Researcher: The target is a DUF86 domain-containing protein from Flavobacterium.

Target sequence: MRQFSSIQTKITAKNIHFYAAIGLTSVRFAELESLIFHIIEKLINSDDKIISSTLIEKNSLESNLNLLLKINRSRQYKEEKLYKIVTEIRPLKDKRNLFIHGVWSDVIVEANVEYMCCSNHKHIYKKLPDGREWRRYAGERFTLEELEEITIKINPILLDLLSILEELEEKDFH

Starting minibinder: GSEEEAYRRELLYLFRSALPALRRIGERDPGAARAADRAEADFSSAGADELSIAELESLVIRAYLQLFFFRRRRRRRR

Modelled complex:
């Protein structure tokens, strides 16, 4: 038997905190991507903002992380710090992709642990208890604490990116 | 510990730096003035010592995102 919907049709006291944490985490990922975009824009330092925006606007996060490091080879602006930030973001990329593209289950209670599953695009066949095989999405499960820990991990990265952007507002590249 | 206290002091410094910057923009942009009022109200309602590190981080992030947004909007009008 396959679940057709993992999205709650009704917000309850049980699931509201999960949806809030999912939402906040997703907002944090979007903010991170936006700050990367604007830092690249500042490092390019083009007189034509339409041209620079066009070059980076449609890129994936991974492409923009690579672009950031490539451009900074020329600008040499805080190279060690930027490289460290990029390496901290890359492990988060898979979580970001899961949150953006995944489908969330209902809240599940198992052995007094409450969690939600988020499934990606992959399908994994699993035998049902009666011996029949059933296709299901591969994914991760998250307790509320685990969702909150993702946000906590993103926050200092955002603060570092904001600090960089604030400094770049004061710099004038040639 | 002492590292956490130093980080808390840094977050407070950043927030208190962002607020006057938003108010300066707010002299010409009512949206920025309202953003500054809201940020100050959110900070004052809880008190600096009662905010968790994560709550302080969120206040600082929001303040600097708004600062960046209003600065960029102002530049587009040039």
């Amino acid at each position: 038997m396959r679940q057709f919907s993992s999205i709650q049709t009704k917000i309850t006291a049980k699931n509201i905190h999960f949806y809030a944490a999912i939402g906040l985490t997703s907002v944090r990922f979007a903010e991170l991507e936006s700050l990367i975009f604007h830092i690249i824009e500042k490092l390019i330092n083009s007189d034509d903002k339409i041209i620079s925006s066009t070059l980076i606007e449609k890129n994936s996060l991974e492409s923009n992380l690579n672009l950031l490091l490539k451009i900074n080879r020329s600008r040499q602006y805080k190279e060690e710090k930027l490289y460290k930030i990029v390496t901290e973001i890359r492990p988060l990329k898979d979580k970001r992709n899961l949150f953006i593209h995944g489908v969330w289950s209902d809240v599940i209670v198992e052995a007094n642990v409450e969690y939600m599953c988020c499934s990606n695009h992959k399908h994994i066949y699993k035998k049902l208890p009666d011996g029949r095989e059933w296709r299901r999405y591969a994914g991760e499960r998250f307790t509320l604490e685990e969702l909150e820990e993702i946000t906590i991990k993103i926050n200092p990265i955002l603060l570092d990116l904001l600090s960089i952007l604030e400094e770049l507002e004061e710099k004038d590249f040639h | 510990g002492s590292e956490e206290e130093a980080y808390r002091r840094e977050l407070l410094y950043l927030f208190r730096s962002a607020l006057p910057a938003l108010r300066r923009i707010g002299e010409r942009d009512p949206g920025a003035a309202r953003a500054a009022d809201r940020a100050e109200a959110d900070f004052s309602s809880a008190g600096a010592d009662e905010l968790s590190i994560a709550e302080l981080e969120s206040l600082v992030i929001r303040a600097y995102l708004q600062l960046f947004f209003f600065r960029r909007r102002r530049r587009r009008r040039r």

Modeller: Every structure and binding outcome here is computed, and none has been measured.

Researcher: Would L11V disrupt binding to the target?

Modeller: Yes, predicted binding is weaker. Valine in the binder's first helix rests against target L159, which leucine only grazed. In the third helix, though, binder L65 loses target L35 and L162, and binder F68 trades target H38 for L162 and E166. That rearrangement may outweigh the local gain.

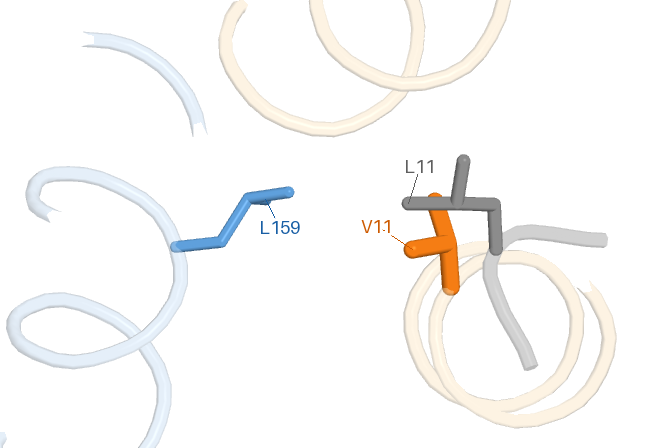
L11V beside target L159, with the old side chain gray, the new one orange and target residues blue. Only one of the repeated predictions is pictured each time, with dashes for its possible hydrogen bonds; the text follows the consensus of the predictions, so the two can differ.

Researcher: Is E57D+Y64W+R72N worth synthesizing for tighter binding?

Modeller: No, it is predicted to bind far worse, with no reliable placement on the target. Binder E57 hydrogen-bonded to target N155, Y64 lay against target L162 and E166, and R72 formed a salt bridge with target E41. The shorter aspartate and asparagine may fall short of those partners, but the edits can't be separated.

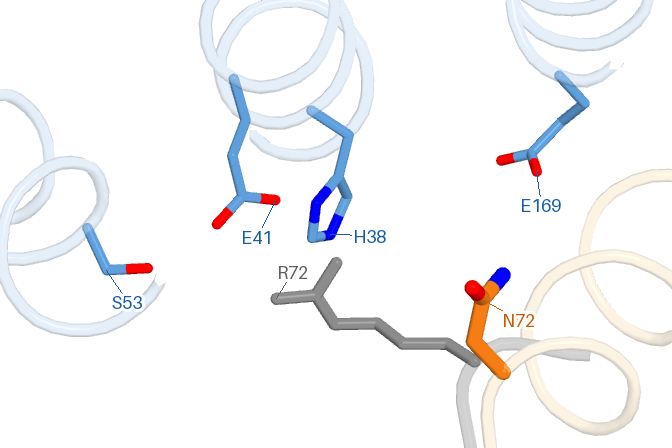
R72N overlaid on the earlier pose, near target H38, E41, S53 and E169.

Researcher: Does L11I+L67W+R72S make this a better binder?

Modeller: No, a much worse one in the prediction, and where it sits is uncertain. Binder L11 and L67 only brushed the target, whereas R72 met target H38 and E41. Losing that arginine is a plausible cause, though unproven.

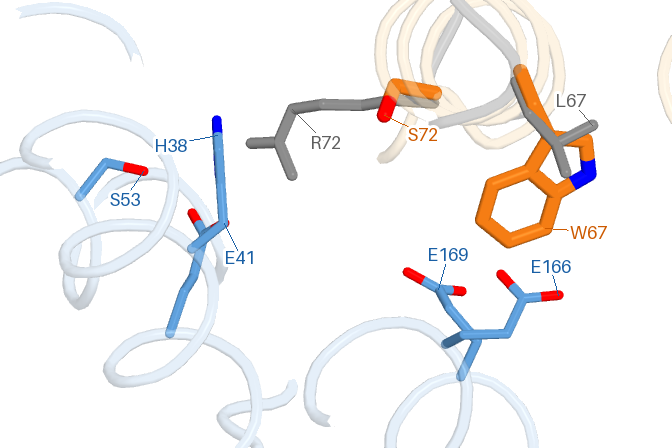
R72S and L67W overlaid on the earlier pose, near target H38, E41, S53, E166 and E169.

Researcher: How does A54P affect the bound state?

Modeller: The modelled bound state is stabilised. Alanine, early in the binder's third helix, just skimmed target N155, while proline nestles against target I152. Its ring offers a nonpolar surface, and proline is often tolerated in a helix's first turn. A54P is carried forward.

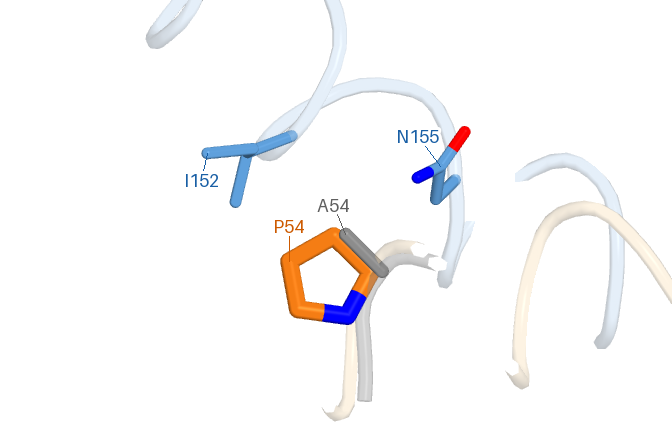
A54P beside target I152 and N155.

Researcher: Is Y64W+L65W+F68W a weaker or stronger partner?

Modeller: Weaker, the prediction suggests. Binder W64 keeps target L162. W65 retains target L35 and reaches S34 but gives up E31 and L162, while W68 keeps target L165 and swaps H38 for E169. Together, the larger rings seem to fit these helices less well.

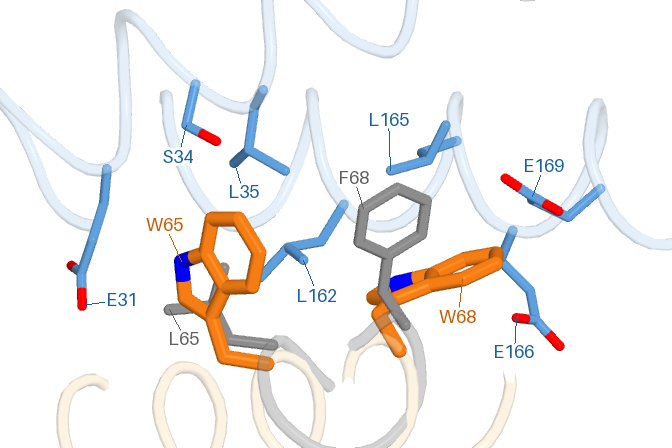
L65W and F68W among target E31, S34, L35, L162, L165, E166 and E169.

Researcher: Is S58K+Y64D+R71N bad news for binding?

Modeller: Yes, predicted binding suffers badly, and no dependable complex emerges. Binder S58 hydrogen-bonded to target R28, Y64 covered target L162, and R71 paired with target E166. Lysine near R28 and aspartate near E166 could each meet like-charge repulsion, although neither is tested alone.

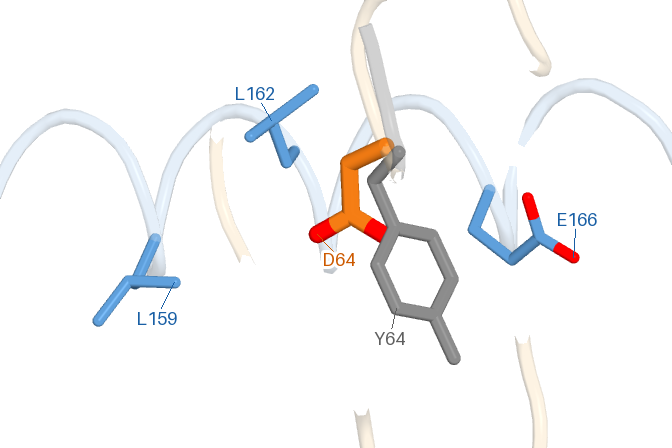
Y64D overlaid on the earlier pose, near target L159, L162 and E166.

Researcher: Would R72F disrupt binding?

Modeller: Yes, severely, according to the prediction. Binder R72 hydrogen-bonded to target H38 and bridged to E41, and phenylalanine can do neither. The binder adopts a different pose, with F72 against target E148 and I152. This single edit suggests that the arginine helps fix the binder's position.

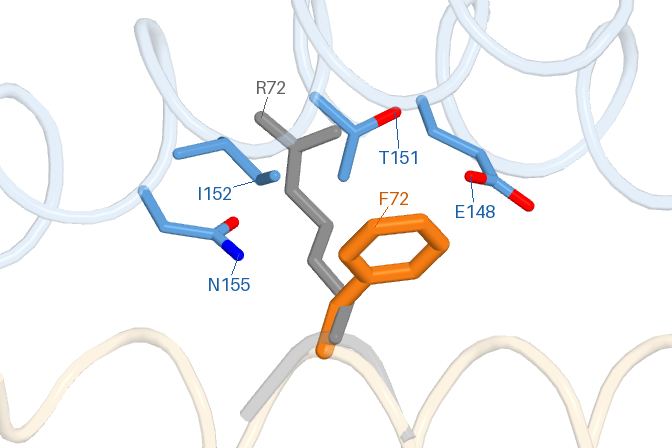
R72F with the old binder overlaid on the new pose, near target E148, T151, I152 and N155.

Researcher: Would P54F+I61R+R71K be worth making?

Modeller: No, it is expected to bind far worse, and its placement is unresolved. Binder P54 touched target I152, R71 paired with target E166, and I61 sat among target N155, L158, L159 and L162. Putting a charge among those leucines is probably costly, but the other edits may contribute.

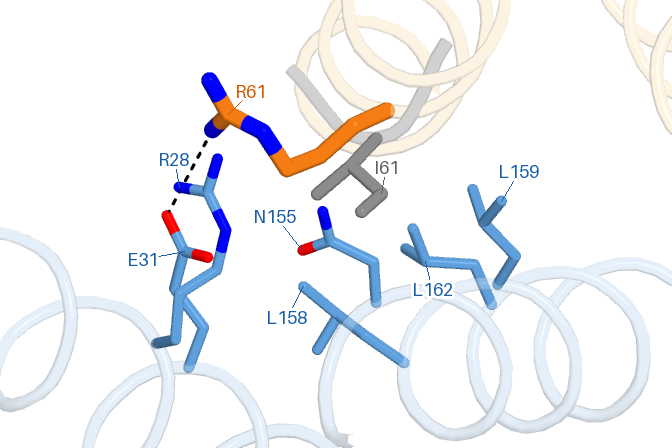
I61R among target R28, E31, N155, L158, L159 and L162.

Researcher: Does L65F+R71V+R72L improve the binder?

Modeller: No, it is computed to be far worse. The pose changes: binder position 65 leaves target E31, L35 and L162 for G23, L24 and V27, and L72 lands on target E148, T151 and I152. Binder V71 has no lasting partner. Both arginines' salt bridges are gone, which may explain the move.

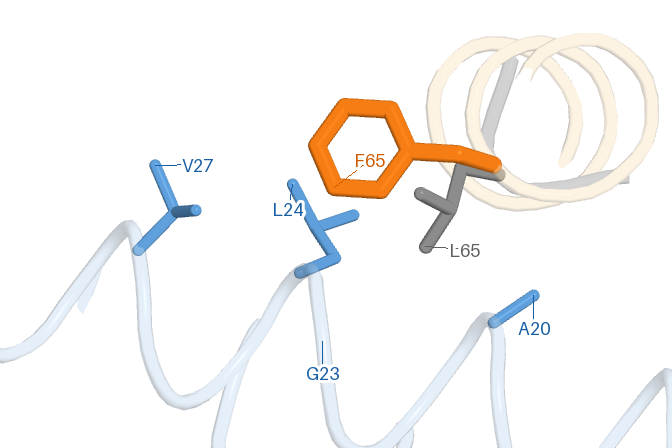
L65F with the old binder overlaid on the new pose, near target A20, G23, L24 and V27.

Researcher: What does L11F+L65Y+R75M do to the bound state?

Modeller: It is greatly destabilised in the prediction, leaving no trustworthy pose. Binder L11 was marginal, L65 fitted against target E31, L35 and L162, and R75 paired with target E169 while lying near the like-charged K42. Crowding at 65 or the lost salt bridge could be responsible.

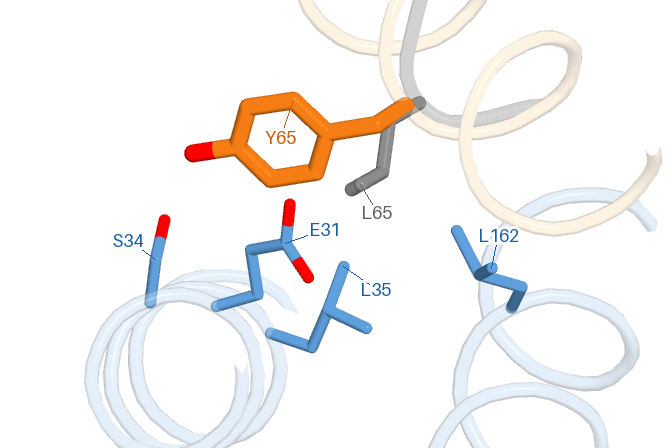
L65Y among target E31, S34, L35 and L162.

Researcher: Is Y64R a weaker or stronger partner?

Modeller: Stronger, as modelled. Like tyrosine, arginine lies against target L162, but it adds a hydrogen bond to S163 and a salt bridge to E166, while binder R71 loses its own bridge to E166. A long stem with a positive tip seems to suit this border between nonpolar and acidic surface. Y64R joins A54P in the best design so far.

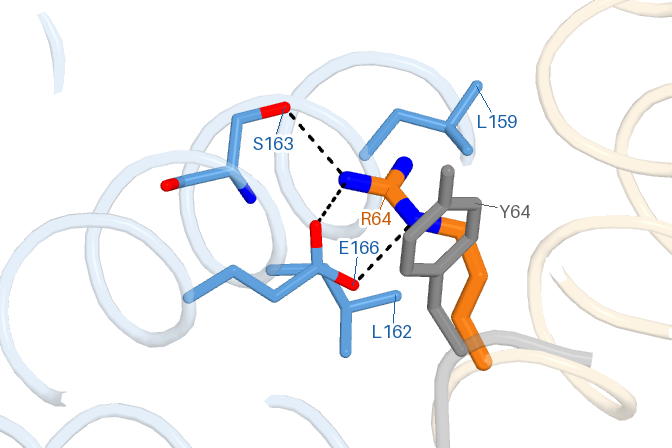
Y64R beside target L159, L162, S163 and E166.

Researcher: Is L14S+R28D+S58G bad news for binding?

Modeller: No, good news: predicted binding rises. Binder positions 14 and 28, in the first helix, have no stable target contact before or after. Glycine at 58 gives up serine's hydrogen bond to the target's R28. Binder F68 gains target E169, and binder R72 no longer leans on target H38. These contacts don't clearly explain the gain, and no single edit can claim it. All three are kept.

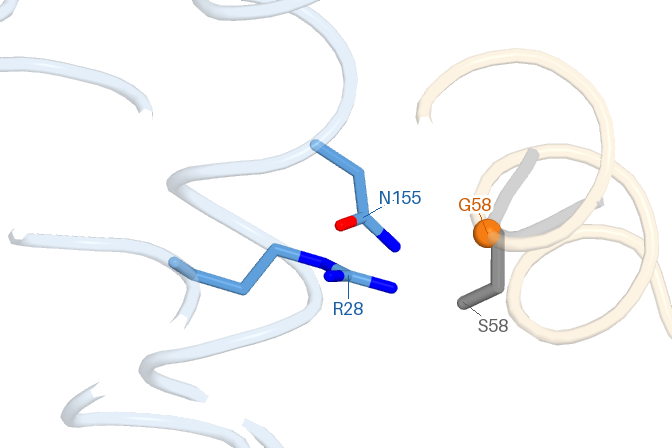
S58G near target R28 and N155.

Researcher: Would S45R disrupt binding?

Modeller: No, predicted binding looks undisturbed. This position in the binder's second helix doesn't engage the target with either side chain, so serine stays.

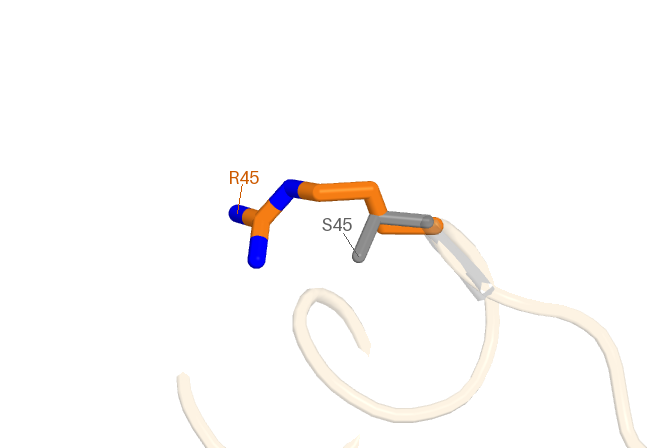
S45R, with no target residue close enough to draw.

Researcher: Is E5R worth synthesizing for tighter binding?

Modeller: Probably not, since computed binding is about the same. Neither charge finds a target partner from this spot in the binder's first helix, and the edit is dropped.

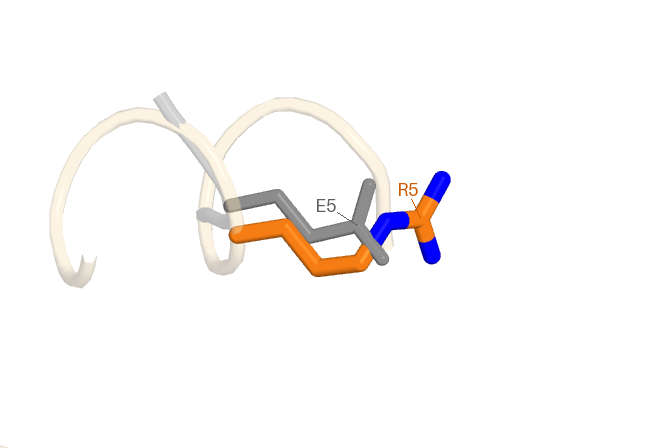
E5R, with no target residue near enough to show.

Researcher: Does E50S+P54A+F69P make a better binder?

Modeller: No, the prediction is far worse. Binder loop position 50 stays out of contact. Alanine at 54 only grazes target I152 and N155, undoing the earlier gain, and proline at 69 loses phenylalanine's contact with target H38. Proline this far into the third helix may also distort it, though the blame can't be divided.

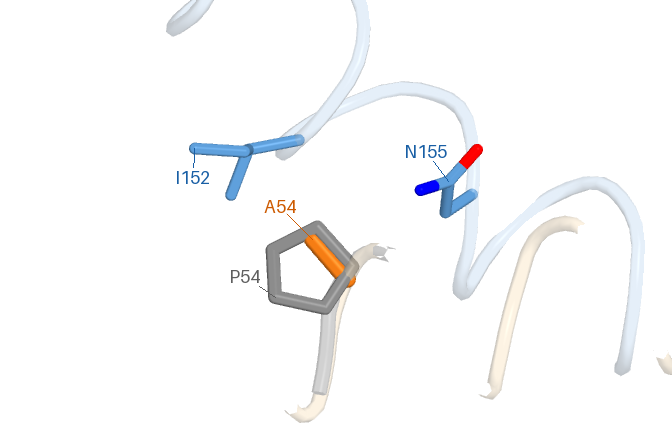
P54A beside target I152 and N155.

Researcher: How would you characterise R24E's impact on the bound state?

Modeller: The modelled bound state is essentially unaltered. Neither residue holds a target contact from this site in the binder's first helix, so arginine remains.

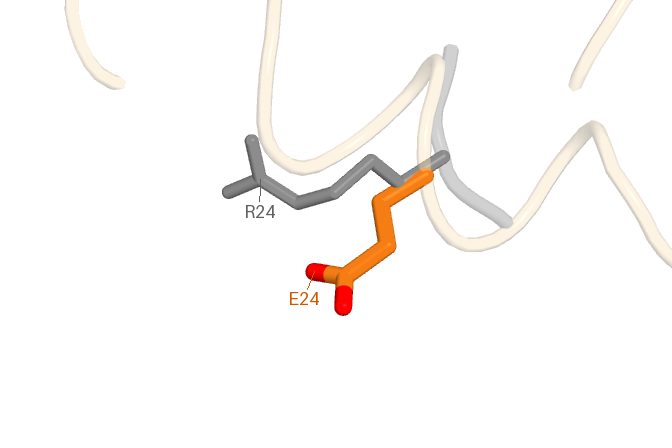
R24E, with no target residue within drawing range.

Researcher: Is F70Y a weaker or stronger partner?

Modeller: Apparently neither, going by the prediction. Although binder position 70 is on the contacting helix, neither ring settles against the target, and the edit isn't kept.

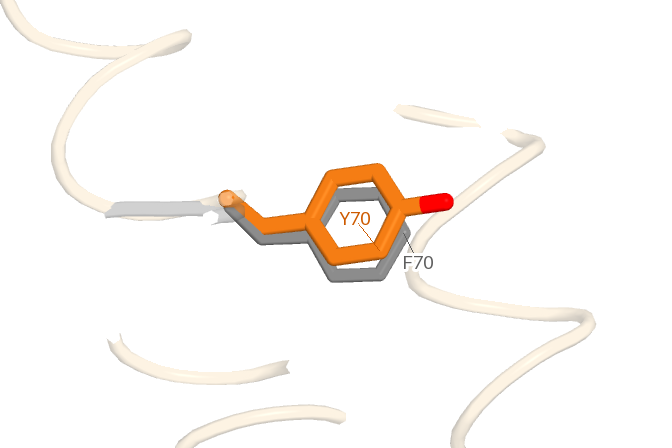
F70Y, with no target residue close enough to appear.

Researcher: Which design is best overall?

Modeller: The one carrying L14S+R28D+A54P+S58G+Y64R. It is predicted to bind far better than the start, with a confidently modelled interface.

Final sequence: GSEEEAYRRELLYSFRSALPALRRIGEDDPGAARAADRAEADFSSAGADELSIPELEGLVIRARLQLFFFRRRRRRRR

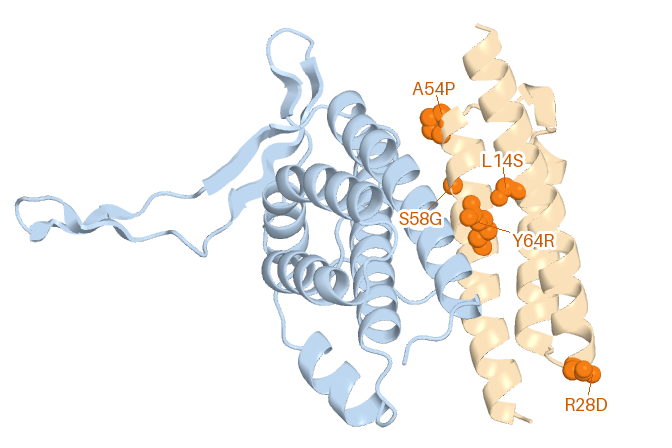
The final complex, with the target pale blue, the binder pale orange and side chains that differ from the start as orange spheres.

Researcher: What does this target want from a binder?

Modeller: The predictions favor an interface carried by the binder's third helix. Proline at 54 meets target I152, and glutamate at 57 hydrogen-bonds to target N155. The middle is nonpolar: binder V60, I61 and L65 cover the target patch formed by L35, L158, L159 and L162, while binder F68 and F69 meet target H38, with F68 also reaching L165. Long, positive side chains suit the acidic edge, with binder R64 pairing with target E166, R72 with E41 and E169, and R75 with E169.

The predictions argue against replacing binder R72, as every variant lacking it fares far worse, and against shrinking L11 to valine. With less certainty, because these come in combinations, they disfavor aromatic rings at 65, a charge at 61, an acid at 64 and proline at 69. Single edits at binder positions 5, 24, 45 and 70 make little predicted difference.